Interviewer: The target is the outer membrane lipoprotein carrier protein LolA, from Acetobacteraceae: MRRRAGSGIFLLILAAWPALAGSGEALTIGALMAQLGTVTESHARFEETKTLRALSAPVETSGTLFYRRPDHLEKITFPPHSEQLVVEGGKLRLSLPGAAPQEFDLARTPPIAALVEAIRATLAGDLAALQRNYSVGLDGNAADWHLTLVPSDPEVARFLRAARLSGTGRELREVSFTQANGDTSVMRITPLP

The starting design is a 63-residue minibinder: MKRLSDEKLKEYFESAKKQLESQGIKFDNYTFEEFKAEVRFYSEIFLMDEEDVAKNFKLLFFI

In silico complex, binder last:
Amino acid sequence: MRRRAGSGIFLLILAAWPALAGSGEALTIGALMAQLGTVTESHARFEETKTLRALSAPVETSGTLFYRRPDHLEKITFPPHSEQLVVEGGKLRLSLPGAAPQEFDLARTPPIAALVEAIRATLAGDLAALQRNYSVGLDGNAADWHLTLVPSDPEVARFLRAARLSGTGRELREVSFTQANGDTSVMRITPLP
Amino acid sequence: MKRLSDEKLKEYFESAKKQLESQGIKFDNYTFEEFKAEVRFYSEIFLMDEEDVAKNFKLLFFI
């Protein structure tokens, strides 16, 4: 193998090198958060299913997500369930057609802040911020990772049983919330270029 | 955290039903007493006046 033999040997060395360096180690929470923290901005499409006791059938919605490090989040839901949610500068603004916008100071609303921080701190790779609100568990590997967040504050736990986030590499692919009353939301996320 | 009268809560309950039904969401199996209990619960948990919870009832369930 004249010209290909050199390339094949080089590729094998590269493949063996990463595998050997990481072969004895599982993905850690710290390593995952460090990788997530390298993302400065992301844009995605979502599809969300909410299963609520108050409603006779699940609610299906879709829209777009935008994140800019460290604290800018947008969730824009398409008609017929139009809404706009914006997080920035310690505030959450929520807008519905035909209603006055609502604004929340996250420092004054700890349960709302905890919900925001489940997503924001994960996207920012900020483990310390996650651990201020949650007990953090990790399962899976770099290609298919799963974070489980259990509220540390008993007052938050009266509302939220758990948040779960999953993804691949640096890409968040799913977020779910399970409320203490059994209500659930599952948001599936598809990255946009 | 300010509480609302039953009369005002009923106004918000009917408004929430109209809003959700206009978006194609069925709200048929949810009673006023359940709505009232949840407004009070979320008011306590989120440290919000009952009026703010009741006005935005849909939003608190859809976050």
């Amino acid at each position: 193998m004249r010209r290909r033999a050199g390339s094949g040997i080089f590729l094998l060395i590269l493949a063996a090198w990463p595998a050997l360096a990481g072969s004895g180690e599982a993905l850690t929470i710290g390593a995952l958060m460090a990788q997530l923290g390298t993302v400065t901005e992301s844009h995605a499409r979502f599809e969300e299913t909410k299963t609520l006791r108050a409603l006779s059938a699940p609610v299906e919605t879709s829209g777009t997500l935008f994140y800019r490090r460290p604290d800018h989040l947008e969730k824009i839901t398409f008609p017929p369930h139009s809404e706009q949610l914006v997080v920035e500068g310690g505030k959450l603004r929520l807008s519905l057609p035909g209603a006055a916008p609502q604004e929340f100071d996250l420092a004054r609303t700890p349960p709302i802040a905890a919900l925001v921080e489940a997503i924001r701190a994960t996207l920012a790779g900020d483990l310390a911020a996650l651990q201020r609100n949650y007990s953090v568990g990790l399962d899976g590997n770099a290609a298919d990772w799963h974070l489980t967040l259990v509220p540390s504050d008993p007052e938050v736990a009266r509302f939220l049983r758990a948040a779960r986030l999953s993804g691949t590499g640096r890409e968040l692919r799913e977020v779910s919330f399970t409320q203490a009353n059994g209500d659930t939301s599952v948001m599936r996320i598809t990255p946009l270029p | 955290m300010k509480r609302l009268s039953d009369e005002k809560l009923k106004e918000y309950f009917e408004s929430a039903k109209k809003q959700l039904e206009s978006q194609g969401i069925k709200f048929d199996n949810y009673t006023f007493e359940e709505f009232k209990a949840e407004v009070r619960f979320y008011s306590e948990i989120f440290l919000m006046d009952e009026e703010d919870v009741a006005k935005n009832f849909k939003l608190l369930f859809f976050i």

What does the site look like?

Designer: The target offers hydrophobic patches around Leu52, Leu55 and Val59, around Leu94 and Phe104 on its strands, and around Pro111, Ile112 and Phe159 on its helices. Its charged residues there include Lys50, Arg158 and Asp183. All structures here are computed, and every verdict on binding is predicted from them, not measured.

Interviewer: How does the swap Q23D fare? The binder's Gln23, in its first helix, rests against target His81.

Designer: Predicted affinity rises, making this the working design. Asp23 only grazes target Pro80 and His81, but the binder's Phe27, Asp28 and Asn29 gain contacts with target Ala54, Ser56 and Arg53, respectively. The benefit may come indirectly, through that loop.

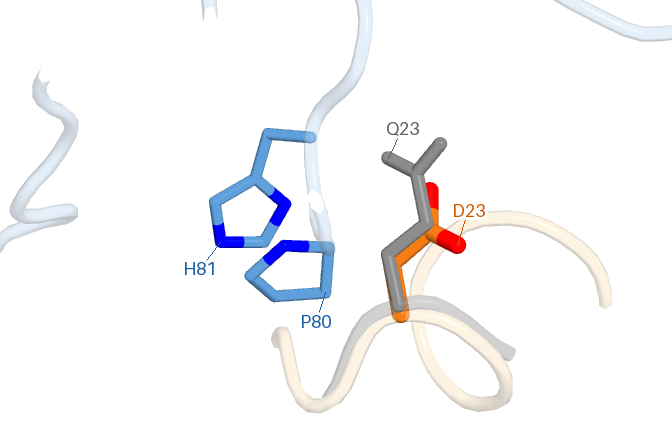
Q23D beside target Pro80 and His81, with the old side chain gray, the new one orange and target residues blue. Dashes in these pictures mark polar contacts in a single prediction; the text counts only contacts that most of the models share.

Interviewer: What about K26N/F46W? Binder Lys26 brushes target Ala54, Leu55 and Ser56, while Phe46 sits against Pro111 and Ile112.

Designer: This design is predicted to bind worse, so neither swap stays. It has no reliable placement, leaving no contacts to interpret. Tryptophan might be too bulky, but the swaps cannot be separated.

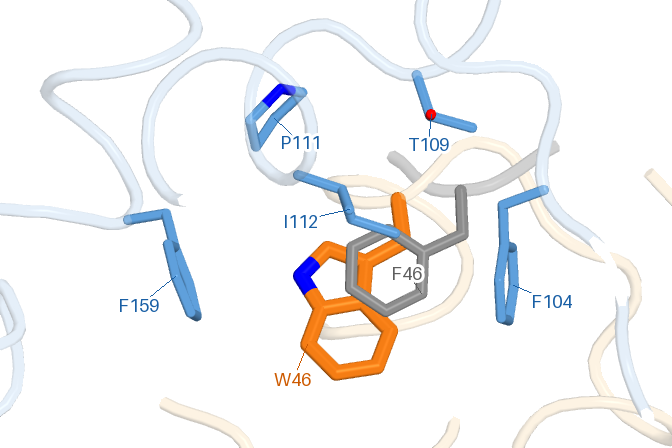
F46W among target Phe104, Pro111, Ile112 and Phe159.

Interviewer: And E38R/F41Y/F61L?

Designer: Binder Glu38 pairs with target Arg53, Phe41 lies against target Arg158 and Phe159, and Phe61 meets target Lys50, Leu52 and Leu55. The new design is expected to be a stronger binder, and all three swaps stay. Arg38 forms a salt bridge with target Asp183, Tyr41 keeps Phe159 and hydrogen-bonds to Arg158's backbone, and Leu61 touches Leu52 and Ala54. The new polar pairings may help, though no swap earns the credit alone.

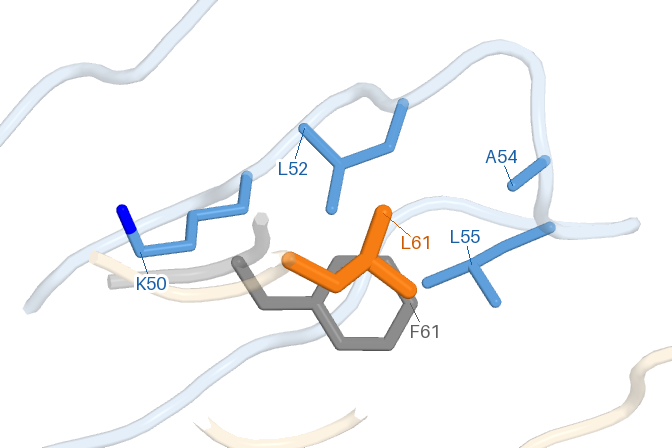
F61L beside target Lys50, Leu52, Ala54 and Leu55.

Interviewer: Take L47H/L60Y. Binder Leu47 hardly reaches target Arg108, and Leu60 leans on target Phe104.

Designer: It is predicted to bind better and becomes the working design. His47 skims target Arg108 and Glu155, and Tyr60 stays on Phe104. Binder Asn29 regains contacts with target Arg53 and Ala54, while Arg38 loses its salt bridge and Met48 leaves Phe104. Histidine may suit its charged neighbors better than leucine, but the contacts give no clear explanation.

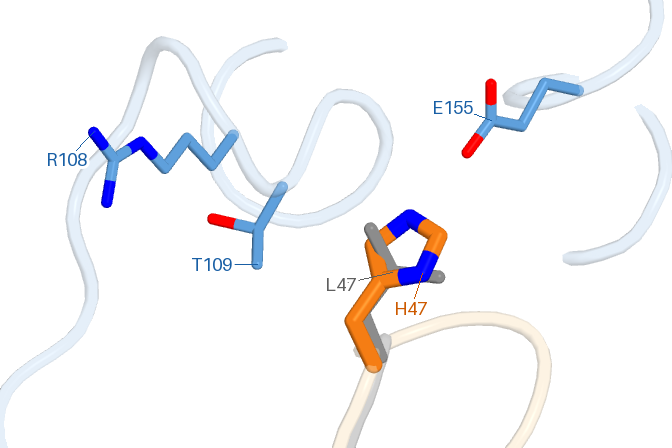
L47H near target Arg108, Thr109 and Glu155.

Interviewer: What does L61M do, where binder Leu61 touches target Leu52 and Ala54?

Designer: Predicted affinity falls sharply, so leucine stays. Met61 meets Leu52 and Leu55, and binder Ile63 loses target Phe159. A flexible methionine may seat the binder's end less firmly, though such modest contact changes hardly explain the size of the drop.

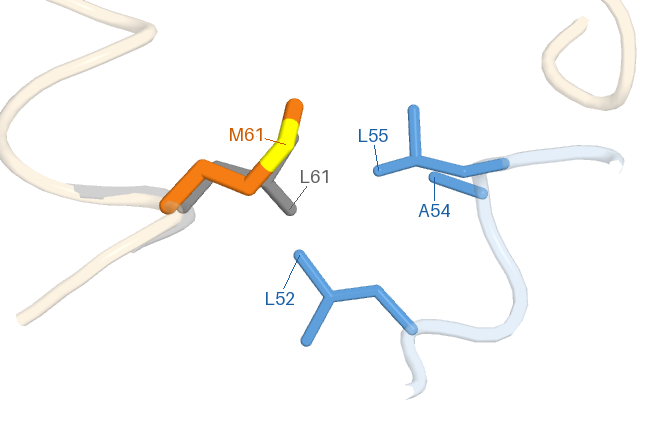
L61M beside target Leu52, Ala54 and Leu55.

Interviewer: How about Y30E/I45S? Binder Tyr30 contacts target Ala54, and Ile45, in the second helix, contacts target Arg158 and Phe159.

Designer: Predicted affinity rises, and both carry forward. Glu30 keeps Ala54, while Ser45 touches only Phe159. Binder Asp28 and Asn29 gain contact with target Ser56, although Tyr41 and Glu44 lose their bonds to Arg158. Smaller side chains may let the binder settle differently.

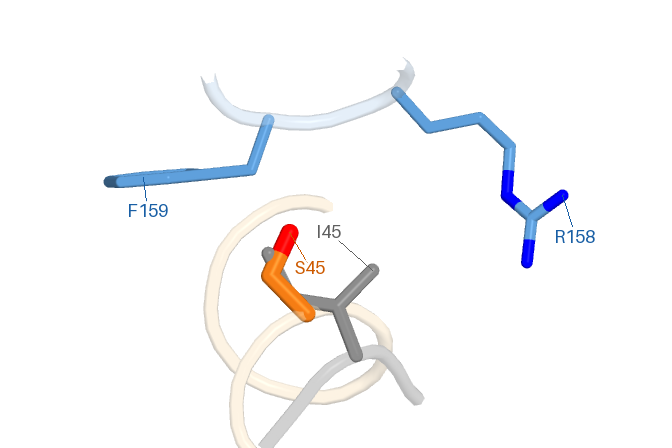
I45S beside target Arg158 and Phe159.

Interviewer: What happens with N29D/R38Y?

Designer: Binder Asn29 lies along the target loop from Arg53 to Ser56, bonding to its backbone, and Arg38 is again paired with target Asp183. The result is expected to be a weaker binder and is set aside. Tyr38 hydrogen-bonds to Asp183 and Arg53's backbone, but Asp29 has no lasting contact. Aspartate lacks asparagine's side-chain hydrogen-bond donor, which may cost more than tyrosine adds.

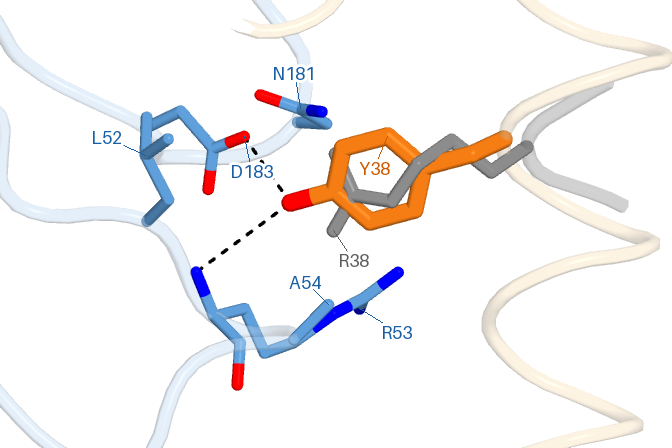
R38Y among target Arg53, Ala54 and Asp183.

Interviewer: And Y41Q/F62Y?

Designer: Binder Tyr41 rests on target Phe159 and Asn181, hydrogen-bonding to Gln179 and Phe159's backbone. Binder Phe62 nestles among target Lys50, Leu52, Leu55 and Val59. This design is predicted to bind far worse, so both swaps are dropped. Gln41 bonds only to target Arg158's backbone, and Tyr62 loses Leu55. Removing one ring could hurt, as could putting the other's new hydroxyl in greasy surroundings.

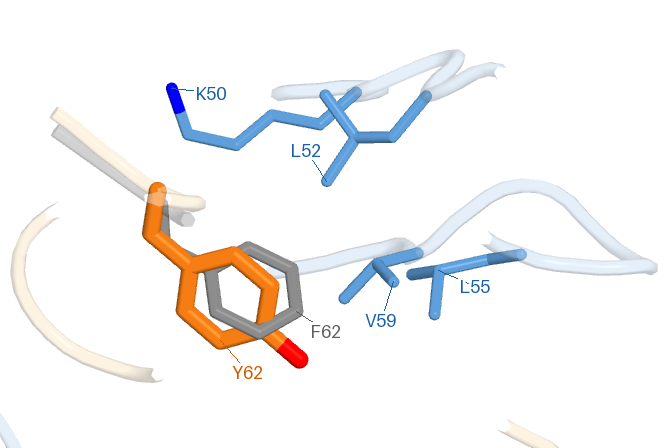
F62Y among target Lys50, Leu52, Leu55 and Val59.

Interviewer: Consider E30P/L59Q. Binder Glu30 touches target Ala54, and Leu59, in the fourth helix, touches target Leu94 and Gln102.

Designer: Predicted affinity falls steeply, and the working design stands. Pro30 keeps Ala54, but neighboring Asn29 loses its backbone bond there. Gln59 meets target Leu96 instead of leucine's partners. Proline may distort the loop, or a polar amide may suit the hydrophobic strand surface poorly.

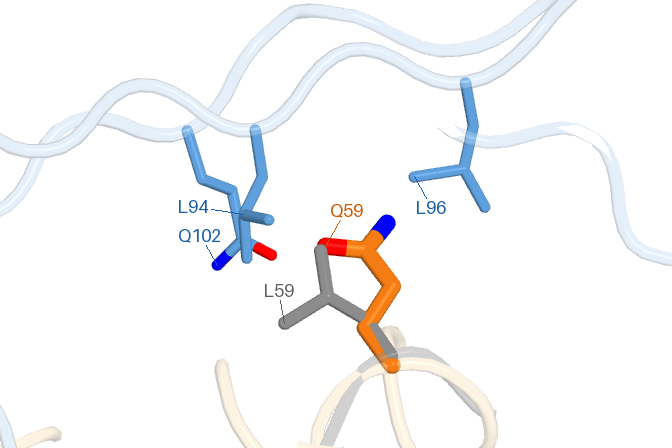
L59Q beside target Leu94, Leu96 and Gln102.

Interviewer: What of I25L/I63M? Binder Ile25 contacts target Leu55 and His81, while terminal Ile63 only grazes target Lys50 and Phe159.

Designer: This is expected to be a stronger binder, and it becomes the working design. Leu25 adds target Val59, and Met63 reaches target Leu94 and Phe104. Binder Lys26, Asn29 and Lys58 gain hydrogen bonds, while Asp28 loses its bond. Fuller coverage of the hydrophobic surface is a plausible reason.

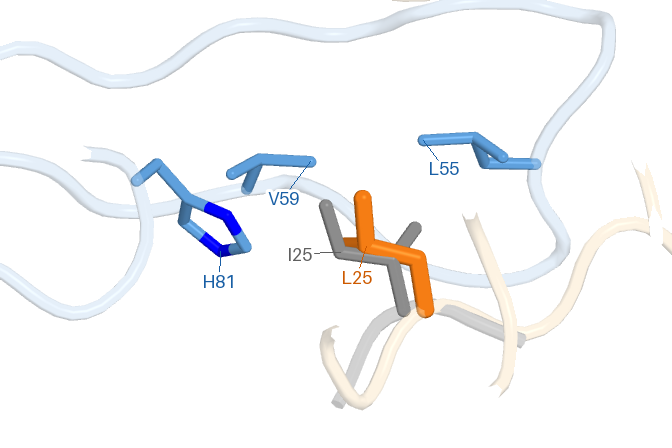
I25L beside target Leu55, Val59 and His81.

Interviewer: How does D23Q/Y41E compare? Binder Asp23 skims target His81, and Tyr41 still engages target Phe159, Gln179 and Asn181.

Designer: It is predicted to bind worse and is not kept. Glu41 trades those partners for a salt bridge with target Arg158, possibly a poor substitute for the ring. Reversing the earlier helpful swap at position 23 may also contribute.

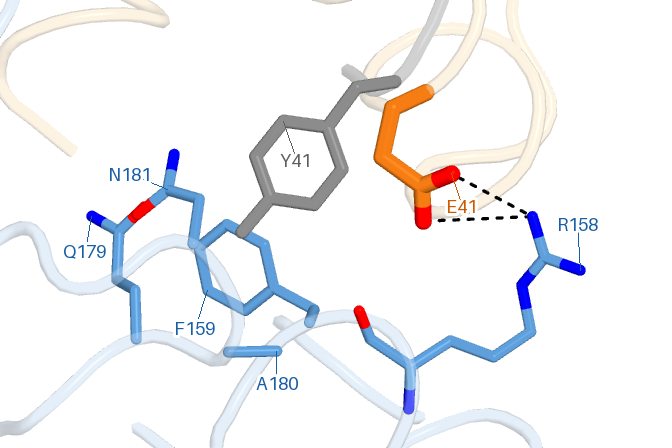
Y41E among target Arg158, Phe159, Gln179 and Asn181.

Interviewer: And M48L, in a binder loop where Met48 is back against target Phe104?

Designer: Predicted affinity is about unchanged, so methionine stays. Leu48 also rests on Phe104, suggesting that either hydrophobic side chain serves.

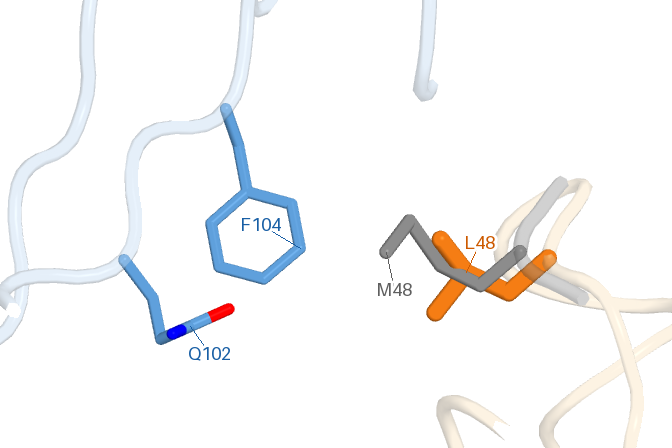
M48L near target Gln102 and Phe104.

Interviewer: What about Y41W, replacing the binder tyrosine that meets target Phe159, Gln179 and Asn181?

Designer: It is predicted to bind about as well, and the working design keeps tyrosine. Trp41 holds Phe159 and Asn181 and hydrogen-bonds to target Arg158's backbone. An aromatic ring seems to matter more than the particular hydrogen bonds.

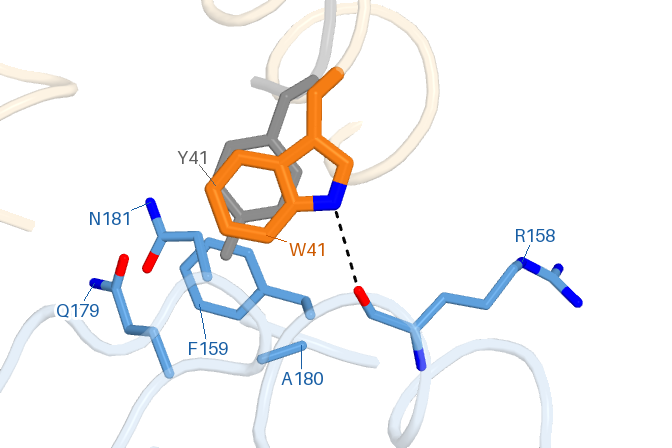
Y41W among target Arg158, Phe159, Gln179 and Asn181.

Interviewer: Binder Ser45 sits against target Phe159. What does S45Q do?

Designer: That design is expected to be a much weaker binder, so serine stays. Gln45 hydrogen-bonds to target Arg158, but the whole binder shifts, and its Leu25 and Asn29 lose packing against target Leu55. Glutamine reaches farther than serine or isoleucine, and may gain its local bond at the expense of the distant loop.

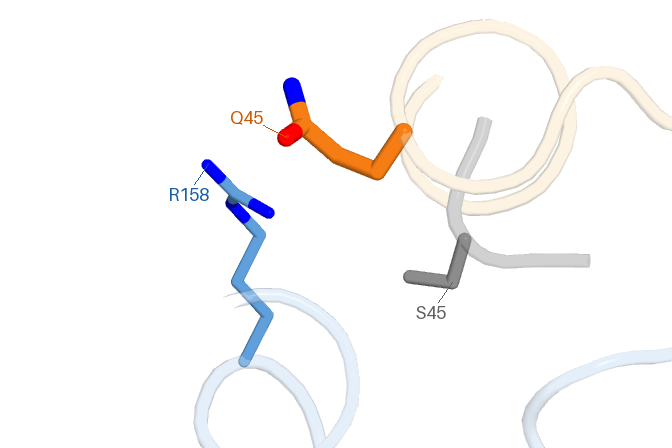
S45Q beside target Arg158, with the old binder overlaid on the new pose.

Interviewer: And E30Q/L61P/F62Y?

Designer: Binder Glu30 touches target Ala54, Leu61 touches target Leu52 and Leu55, and Phe62 meets target Lys50, Leu52, Val59 and His81. Predicted affinity falls a long way, and none of the swaps stays. No trustworthy bound arrangement emerges. Proline may break the fourth helix, and F62Y again appears in a large loss, but neither is isolated.

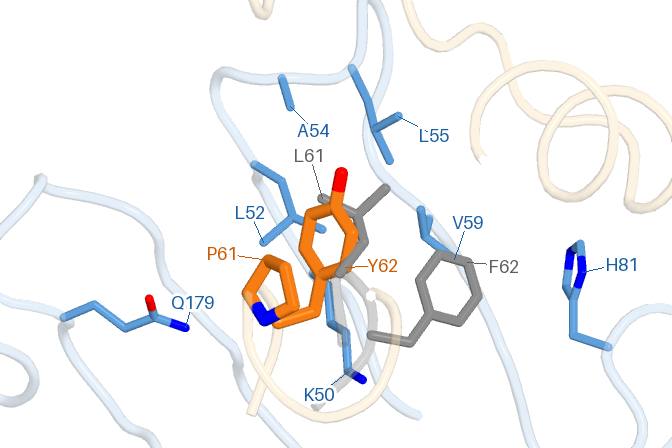
L61P/F62Y among target Lys50, Leu52, Leu55, Val59 and His81.

Interviewer: How about L25V/F46Y? Binder Leu25 covers target Leu55, Val59 and His81, and Phe46 covers target Pro111, Ile112 and Phe159.

Designer: It is predicted to bind worse, leaving the working design unchanged. Val25 keeps only Leu55, Tyr46 loses Pro111, and binder Lys26 and Asn29 lose bonds to the target's backbone. Valine may be too short, or tyrosine too polar for its patch.

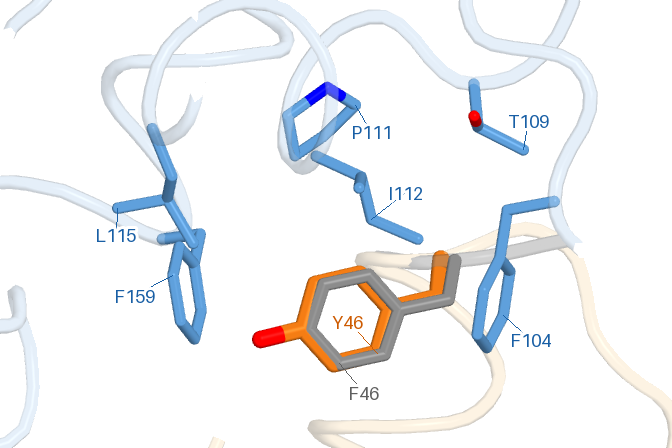
F46Y among target Phe104, Pro111, Ile112 and Phe159.

Interviewer: Which design comes out best overall?

Designer: The one carrying Q23D/I25L/Y30E/E38R/F41Y/I45S/L47H/L60Y/F61L/I63M, which has a confidently modeled interface and is predicted to bind far better than the start: MKRLSDEKLKEYFESAKKQLESDGLKFDNETFEEFKARVRYYSESFHMDEEDVAKNFKLYLFM

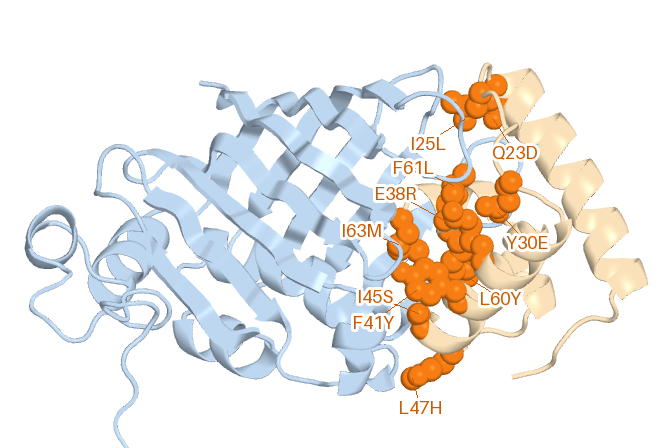
The final complex, with the target pale blue, the binder pale orange and side chains that differ from the start as orange spheres.

Interviewer: So what does this target want from a binder?

Designer: The predictions favor broad hydrophobic coverage. Binder Leu25, Leu61 and Phe62 cover the target's Leu52, Leu55 and Val59 patch. Binder Leu59, Tyr60 and Met63 cover the Leu94 and Phe104 patch, joined by methionine or leucine at 48. Against the target's helices, they favor phenylalanine at 46, tyrosine or tryptophan at 41, and a small serine at 45. Polar contacts complete the fit, with binder Lys26 and Asn29 bonding to the target loop's backbone and Arg38 pairing with target Asp183.

The clearest things to avoid are methionine at binder position 61 and glutamine at 45, each predicted to be very costly alone. With less certainty, because they come paired with other swaps, the predictions also disfavor losing the ring at 41, shortening 25, aspartate at 29, glutamine at 59, proline at 30 or 61, and enlarging the phenylalanines at 46 and 62.